# A nanobody against an ABC transporter ATP-binding protein

Let's begin with the surface our nanobody covers: a patch of helices, loops and a short strand, mixing hydrophobic side chains with arginines and a lysine. It belongs to a probable conserved ATP-binding protein of an ABC transporter from Micrococcales, and our sequence may be just one domain.

Here is the target: MSTHEPAIEVDGLVVRRGRDTVLDGLGFSVGSGDVVGLLGPSGCGKSTLLRSLVGTQLVHGGSVRVLGEPAGSRQLRRRVSYMTQSLSIYDDLTVRQNLEYFRKILGGPAQDTQRVLEMTDLAGSAQELTENLSGGQRSRVSLAVALLGAPEVLILDEPTVGLDPVLRADLWAIFKGLAVLTTEVGYAGSGWKSS

And here is the starting nanobody: EVQLVESGGGLVQAGGSLRLSCAASGFTFDNRIMTWYRQAPGKEREWVAAISYDGNTIYADSVKGRFTISRDNSKNTVYLQMNSLKPEDTAVYYCNVEEFFGGGFLAEYWGQGTQVTVSS

Structure prediction before any mutation:
């Protein structure tokens, strides 16, 4: 019998920087197969939250657990993936070469590159230099990199240049079985809100 | 504070060898990818070789078979052994550290660089 547990569980998270409280009792959860968006005002501690989720931030209260483990545990190394706002891909490499670079760094199986090419509809562009791609295609390459290693949790940090409209239509298939957290700026309030 | 100090550069004849070192302080190697980049005069900075905390390595096509990246975690140091050097390998070589977590990056740090000059 399987026990269902949130893939991300943030409970009463407090982070201070000097005299300022950057996160003040933040709580939310993300389950497998869920896509949760957090909206917050500009400067509301987004990077602090993301560092807390990956375990590189000293926290001053509450707890952050990912896949049942404290955030930053070594067991999470390949199970949690993070897509930055800045696209961390090499322009002088082809799409396939970028994916092979990251696959080899992760120590993943040879089939993983083809898997993510198909998931993100990039198989037809695999031999194109990344510098020749449109912004939407470059965002798809970055997503394909984030999917290498078949992570269970995916954190999207304000994906810029927007997801391609075609890719957006297929997001259910891509995110199937994942726990997805995305963060966005644009809320006029004083704190984070989940949706 | 994270600091990266490259050393081992210099002037060498074509066909010669150099070993570059990158000594790191202010962090542990866990969850980090160490990368050598180079930048020739008038050109864009390009990646050369990378090594993960698990020891997985990858090389640019232009250096495969000639360069070897390695690490010594006890000394918090990454090395680039460069053999069969060519004039086109002339560049400033930079050490880079990226916090790599599940296929994404959180932060990166750069050294000041060390000059490699290969004469014919």
């Amino acid at each position: 019998m399987s026990t269902h547990e949130p893939a991300i569980e943030v409970d009463g998270l407090v982070v201070r920087r000097g005299r300022d409280t950057v996160l003040d009792g933040l709580g939310f959860s993300v389950g497998s197969g869920d896509v949760v968006g957090l909206l917050g005002p500009s400067g509301c501690g987004k990077s602090t939250l993301l560092r807390s989720l990956v375990g590189t931030q000293l926290v001053h209260g509450g707890s952050v657990r990912v896949l049942g483990e404290p955030a930053g545990s070594r067991q999470l190394r390949r199970r949690v993936s993070y897509m930055t706002q800045s696209l961390s891909i090499y322009d002088d490499l082809t799409v396939r070469q970028n994916l092979e670079y990251f696959r080899k760094i992760l120590g993943g199986p040879a089939q993983d590159t083809q898997r993510v090419l198909e998931m993100t509809d990039l198989a037809g562009s695999a031999q194109e230099l990344t510098e020749n791609l449109s912004g939407g295609q470059r965002s798809r390459v970055s997503l394909a990199v984030a999917l290498l290693g078949a992570p269970e949790v995916l954190i999207l940090d304000e994906p810029t240049v927007g997801l391609d409209p075609v890719l957006r239509a297929d997001l259910w298939a891509i995110f199937k079985g994942l726990a997805v957290l995305t963060t966005e700026v644009g809320y006029a309030g004083s704190g984070w809100k989940s949706s | 504070e994270v600091q990266l100090v490259e050393s081992g550069g210099g002037l060498v004849q074509a066909g010669g060898s150099l070993r570059l070192s990158c000594a790191a302080s202010g962090f542990t190697f866990d969850n980090r990818i160490m990368t050598w980049y180079r930048q020739a005069p008038g050109k864009e900075r390009e990646w050369v070789a990378a090594i993960s905390y698990d020891g997985n390595t990858i090389y640019a096509d232009s250096v495969k078979g000639r360069f070897t990246i390695s690490r010594d975690n006890s000394k918090n140091t990454v090395y680039l052994q460069m053999n069969s050097l060519k004039p086109e390998d002339t560049a400033v070589y930079y050490c880079n550290v990226e916090e790599f977590f599940g296929g994404g990056f959180l932060a990166e740090y750069w050294g000041q660089g060390t000059q490699v000059t290969v004469s014919s």

Nothing is measured in a lab; structures and outcomes alike are computed. Numbering runs sequentially along each chain, not by an antibody scheme. At each step, a script makes replacements in the binder, and we compare the variant with the parent, the best design so far.

## Y53E/N56R/F101W/G104L

In the binder's CDR2, Tyr53 rests against target Arg77, and Asn56 hydrogen-bonds to the backbone of target Ile105. In CDR3, Phe101 lies on target Val54 and Val80, while Gly104 pairs backbones with target Tyr82.

These replacements are predicted to make the nanobody bind worse. No reliable pose emerges. Three side chains grow, so crowding is plausible, but we cannot single one out.

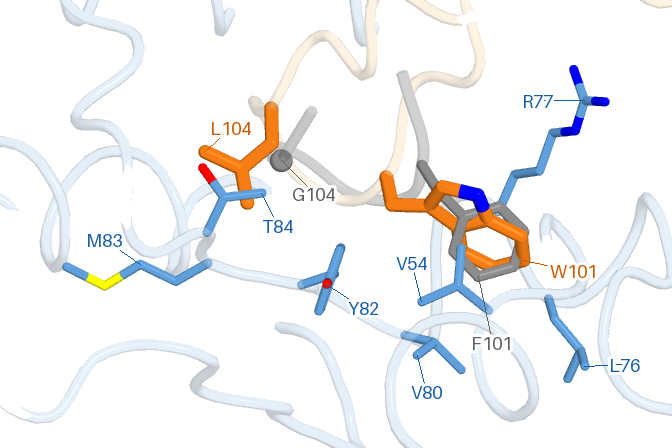
F101W/G104L near target Val54, Val80 and Tyr82, with old side chains gray, new ones orange and target residues blue. Each close-up shows one of several predicted models, with close polar atoms joined by dashes; a bond that most other predictions lack is treated as absent in the text.

## D30P/N56V/G102S/G103A

Asp30, in CDR1, forms a salt bridge with target Arg74, and Asn56 holds target Ile105. In CDR3, the backbone of Gly102 bonds to target Ser81, while Gly103 grazes target Ser81, Tyr82, Val145 and Ala146.

The computed verdict is detrimental. The binder's placement becomes uncertain, perhaps through lost polar contacts or a less flexible CDR3.

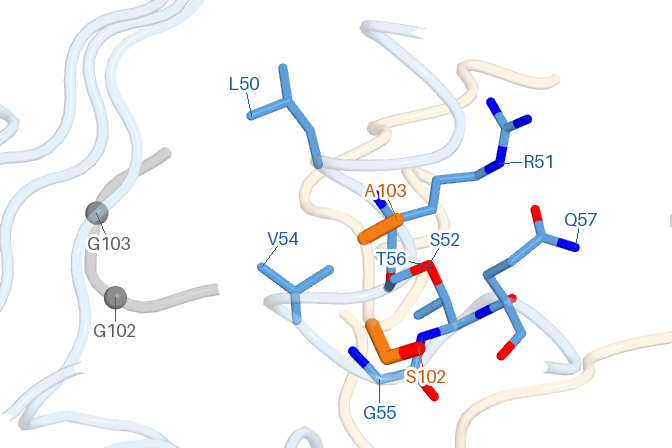
G102S/G103A laid onto the parent's pose, near target Val54, Gly55 and Thr56.

## D30Y/Y53E/I58E/F100L

Asp30 and Tyr53 meet target Arg74 and Arg77. Ile58, in CDR2, nestles against target Tyr101, Lys104 and Ile105, and Phe100, in CDR3, covers target Phe102 and Leu106.

Set against the parent, this variant's predicted binding is inferior. We get no dependable complex. Putting a charge on the hydrophobic patch under position 58 is one suspect among several.

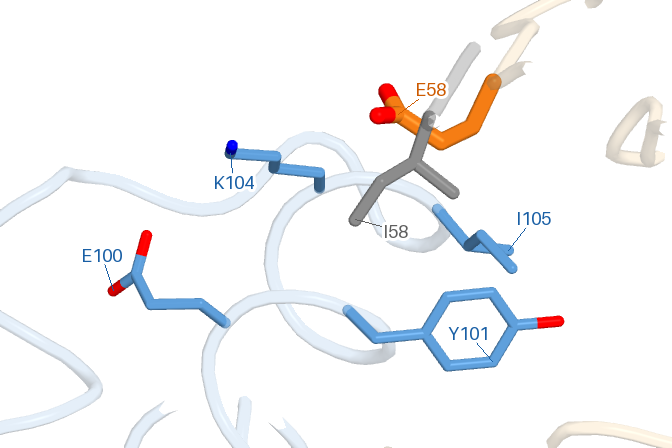
I58E beside target Glu100, Tyr101, Lys104 and Ile105.

## N31E

Asn31, in CDR1, hydrogen-bonds to target Arg77.

This variant is expected to bind worse. You might imagine a new salt bridge, but no convincing pose appears. Perhaps the longer glutamate has the wrong reach despite its complementary charge.

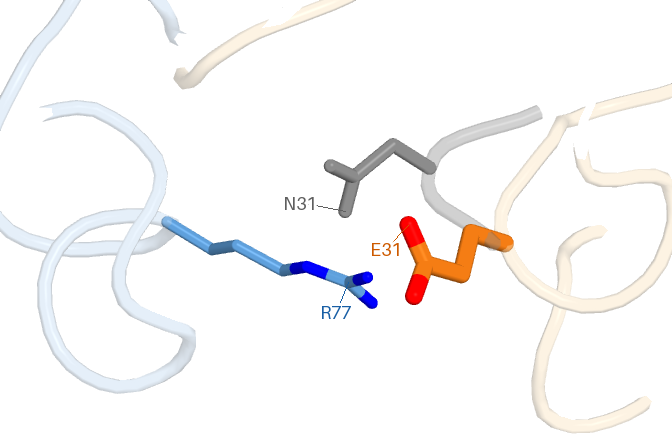
N31E beside target Arg77.

## I58F/G103A

Ile58 sits on target Tyr101, Lys104 and Ile105, while Gly103 only brushes the target around Ser81 and Ala146.

The pair weakens predicted binding, leaving the pose unresolved. Both replacements add hydrophobic bulk, which may not help unless its shape fits.

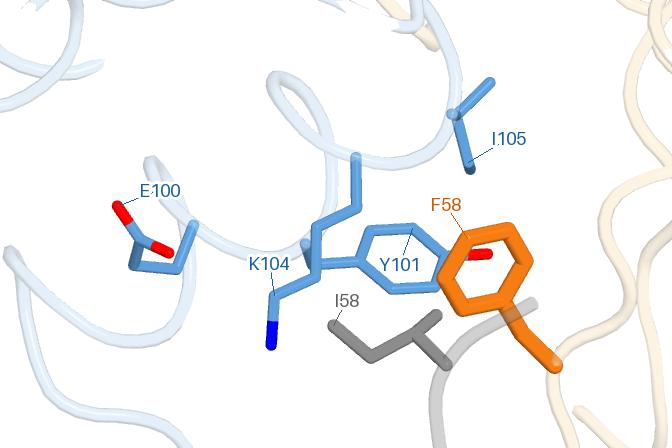
I58F beside target Tyr101, Lys104 and Ile105.

## N56D

Asn56 touches target Ile105 and hydrogen-bonds to its backbone.

The prediction here is unfavorable, and the binder finds no clear seat. Aspartate matches asparagine's size but cannot donate a side-chain hydrogen bond. A short donor may be what this site needs, which would also fit the earlier arginine and valine variants.

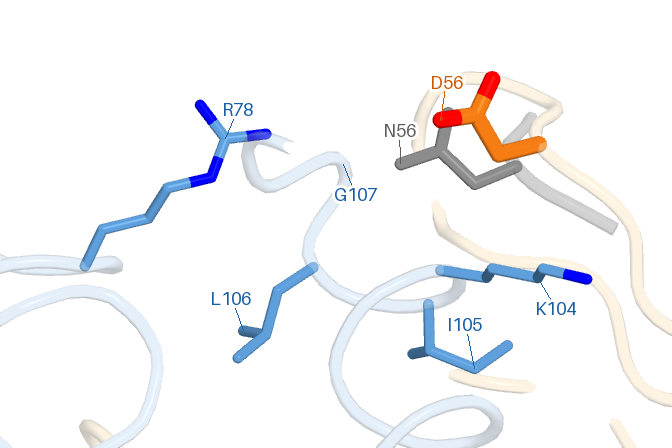
N56D laid onto the parent's pose, near target Lys104, Ile105 and Leu106.

## T57I

Thr57, in CDR2, makes no lasting contact with the target.

Compared with the parent, modelled binding is superior, so we keep T57I. Ile57 makes no lasting contact either, while binder Tyr53 leaves target Arg77 and binder Asp54 loses its salt bridge to target Arg78. The contacts do not explain this gain.

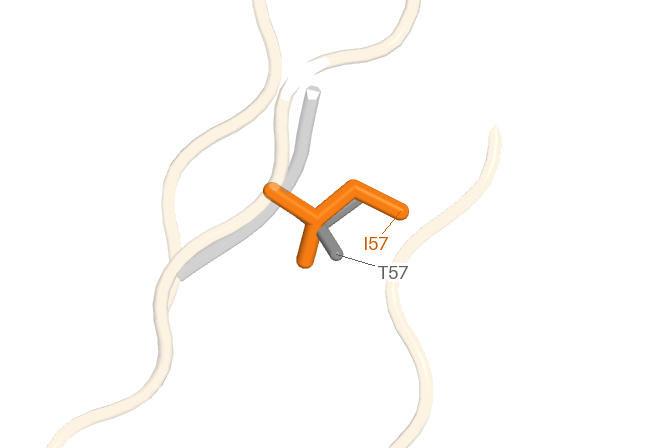
T57I, with the old binder laid onto the new pose and no target residue close enough to draw.

## G103W/F105L

In CDR3, Gly103 skims target Ser81, Tyr82, Val145 and Ala146, and Phe105 leans on target Ser88 and Phe102.

This variant is predicted to bind far better and becomes the parent. The pose shifts. Trp103 now spreads over target Leu106, Gly107, Gly108, Ala146, Leu148 and Gly149. Leu105 lies against target Gln85 and Leu87, pairing its backbone with target Thr84. Binder Gly104 gives up its pairing with target Tyr82, while binder Ser52 gains a bond to target Ile105.

The broad indole plausibly covers hydrophobic surface that glycine leaves bare, though we cannot divide the credit between the two replacements.

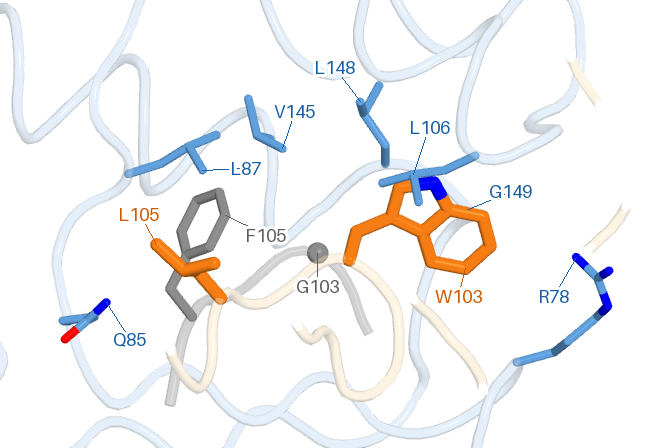
G103W/F105L among target Gln85, Leu87, Leu106, Leu148 and Gly149.

## S52L/G104P

Ser52, in CDR2, bonds to the backbone of target Ile105, and the backbone of Gly104 now bonds to target Ser81.

These replacements make predicted binding far worse, with no trustworthy pose. Leucine lacks serine's hydroxyl, and proline restricts the backbone and removes its amide hydrogen. Either could be responsible.

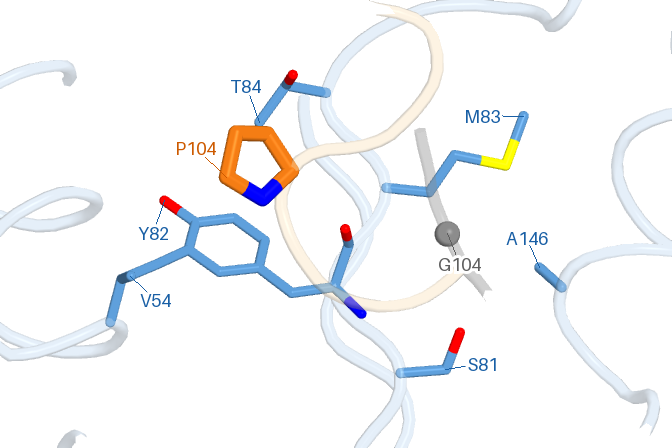
G104P laid onto the parent's pose, near target Ser81, Tyr82 and Met83.

## F100M/F101A/W103G/A107G

All four sit in CDR3. Phe100 covers target Leu87 and Leu106; Phe101 contacts target Leu76, Arg77, Val80 and Tyr82. Trp103 occupies the patch around target Leu148, and Ala107 grazes target Gln85.

The computed verdict is strongly detrimental. Met100 merely brushes target Phe102, and Gly107 holds no steady contact. Ala101 and Gly103 make only backbone bonds, to target Tyr82 and Ser81. Removing three aromatic side chains probably costs too much packing.

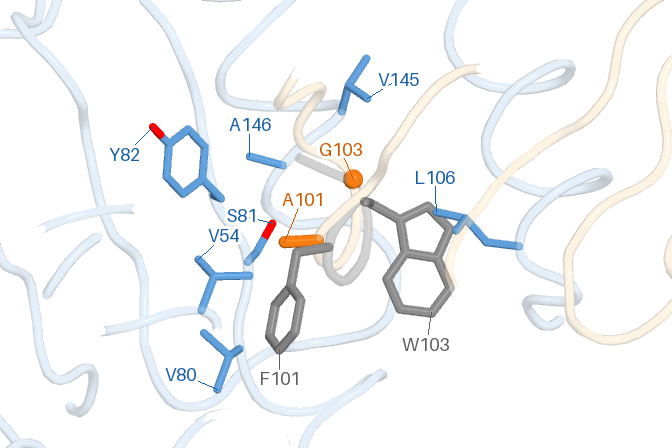
W103G/F101A near target Val80, Ser81, Tyr82 and Ala146.

## I58N

Ile58 rests on target Tyr101 and Ile105.

Against the parent, predicted binding is far inferior, and no credible complex forms. Asparagine is similar in size but polar, suggesting that this patch wants a hydrocarbon. Given the earlier phenylalanine variant, shape may matter too.

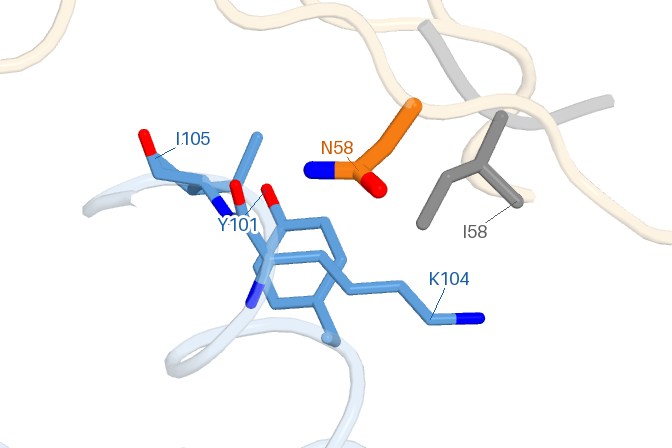
I58N beside target Tyr101, Lys104 and Ile105.

## S52I/W103Y/L105Y/A107Y

Ser52 bonds to target Ile105, and Trp103 covers the patch around target Leu148. Leu105 meets target Thr84, Gln85 and Leu87, with Ala107 just reaching Gln85.

We expect this variant to bind far worse. Its position on the target is undetermined. Losing serine's hydroxyl or fitting three tyrosines into CDR3 could explain that, so tyrosine at 103 is not judged on its own.

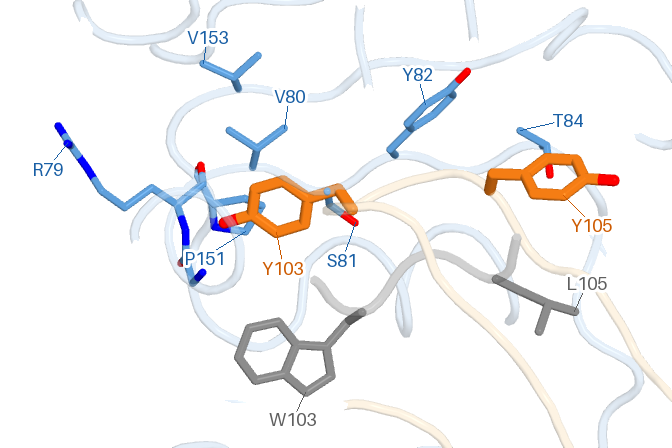
W103Y/L105Y laid onto the parent's pose, near target Val80, Ser81, Tyr82 and Thr84.

## M34P/I58V/F101A/W103G

Met34, in CDR1, has no steady partner, and Ile58 touches target Tyr101 and Ile105. Phe101 sits by target Val80 and Tyr82, and Trp103 by target Ala146 and Leu148.

Together, these sharply reduce predicted binding. The pose moves. Pro34 makes no steady contact, Val58 keeps its patch, and Ala101 still holds target Tyr82, but Gly103 offers only a backbone bond to target Ser81. New contacts with target Arg77 apparently cannot repay the lost aromatic packing, although proline may also disturb the fold.

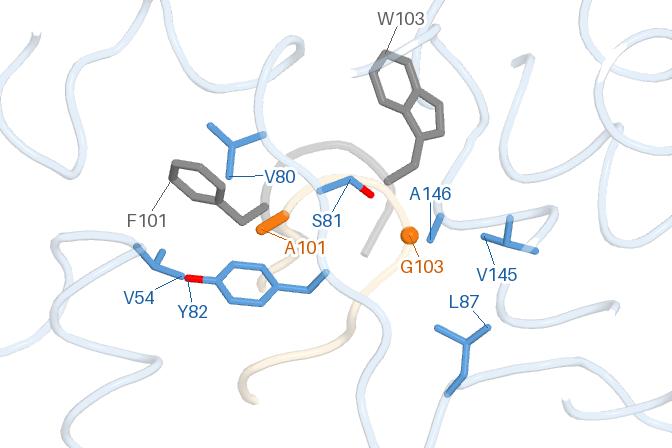
W103G/F101A near target Val80, Ser81, Tyr82 and Leu87.

## T28R/F101L

Thr28, in CDR1, lies against target Thr56. Phe101 contacts target Leu76, Arg77, Val80 and Tyr82, also pairing backbones with Tyr82.

The modelled effect is severely detrimental, and no pose can be trusted. Leucine may cover this site less well than a ring, or the long, charged arginine may be at fault.

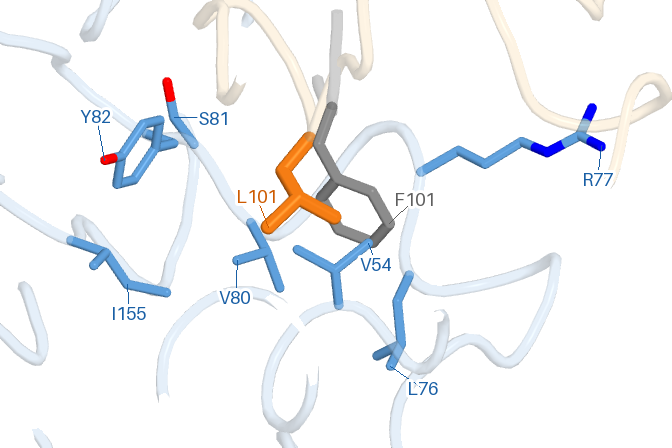
F101L among target Val54, Leu76, Val80 and Tyr82.

## D30G/E98R/F101Y/L106N

Asp30 forms salt bridges with target Arg74 and Arg77. In CDR3, Glu98 grazes target Leu87 and Phe102, Phe101 sits by target Val80 and Tyr82, and binder Leu106 touches target Tyr82 and bonds through its backbone to target Thr84.

Set against the parent, predicted binding is superior, and we keep all four. Gly30 surrenders the salt bridges, but Arg98 lies along target Leu87 and hydrogen-bonds to target Tyr90 and the Ser88 backbone. Tyr101 covers target Val54, Val80 and Tyr82, keeping the backbone pairing. Asn106 bonds to target Tyr82, Thr84 and Gln85. This richer hydrogen bonding may outweigh the lost charge pairs, though no replacement is isolated.

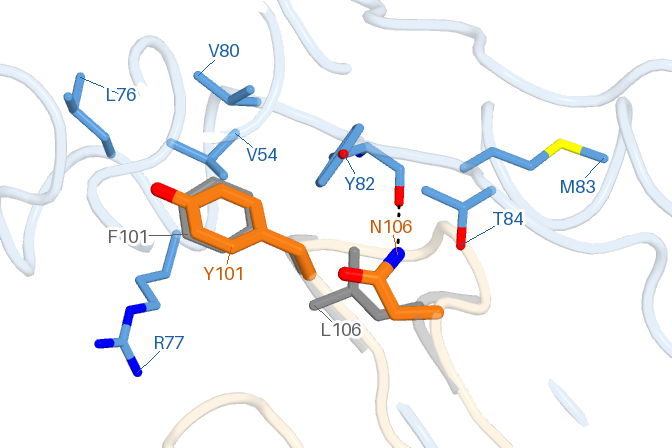
F101Y/L106N near target Val54, Val80, Tyr82 and Thr84.

## What this target wants

The best design overall carries D30G/T57I/E98R/F101Y/G103W/F105L/L106N. It has a confidently modelled interface and is predicted to bind far better than the start.

Here is its sequence: EVQLVESGGGLVQAGGSLRLSCAASGFTFGNRIMTWYRQAPGKEREWVAAISYDGNIIYADSVKGRFTISRDNSKNTVYLQMNSLKPEDTAVYYCNVREFYGWGLNAEYWGQGTQVTVSS

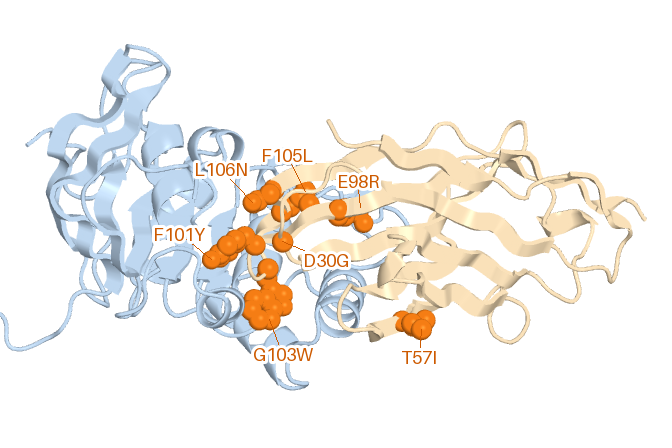
The final complex, with the target pale blue, the binder pale orange and side chains that differ from the start as orange spheres.

The predictions favor an aromatic CDR3: Phe100 on target Leu87 and Leu106, phenylalanine or tyrosine at 101 by target Val80, and Trp103 over target Ala146 and Leu148. Around these, binder Tyr101, Leu105 and Asn106 hydrogen-bond along the target from Tyr82 to Gln85, while Arg98 reaches target Ser88 and Tyr90.

In CDR2, they favor small hydrogen-bond donors, Ser52 and Asn56, at the backbone of target Ile105, and hydrophobic Ile58 against target Tyr101. Framework Tyr37 and Trp47 stay on target Tyr90 throughout the retained designs.

They disfavor polar replacements at 58, acidic ones at 31 or 56, and combinations that strip CDR3 of its rings or replace Gly104. The target's arginines look inviting, but the best design does without salt bridges to them, relying on hydrophobic fit and backbone hydrogen bonds.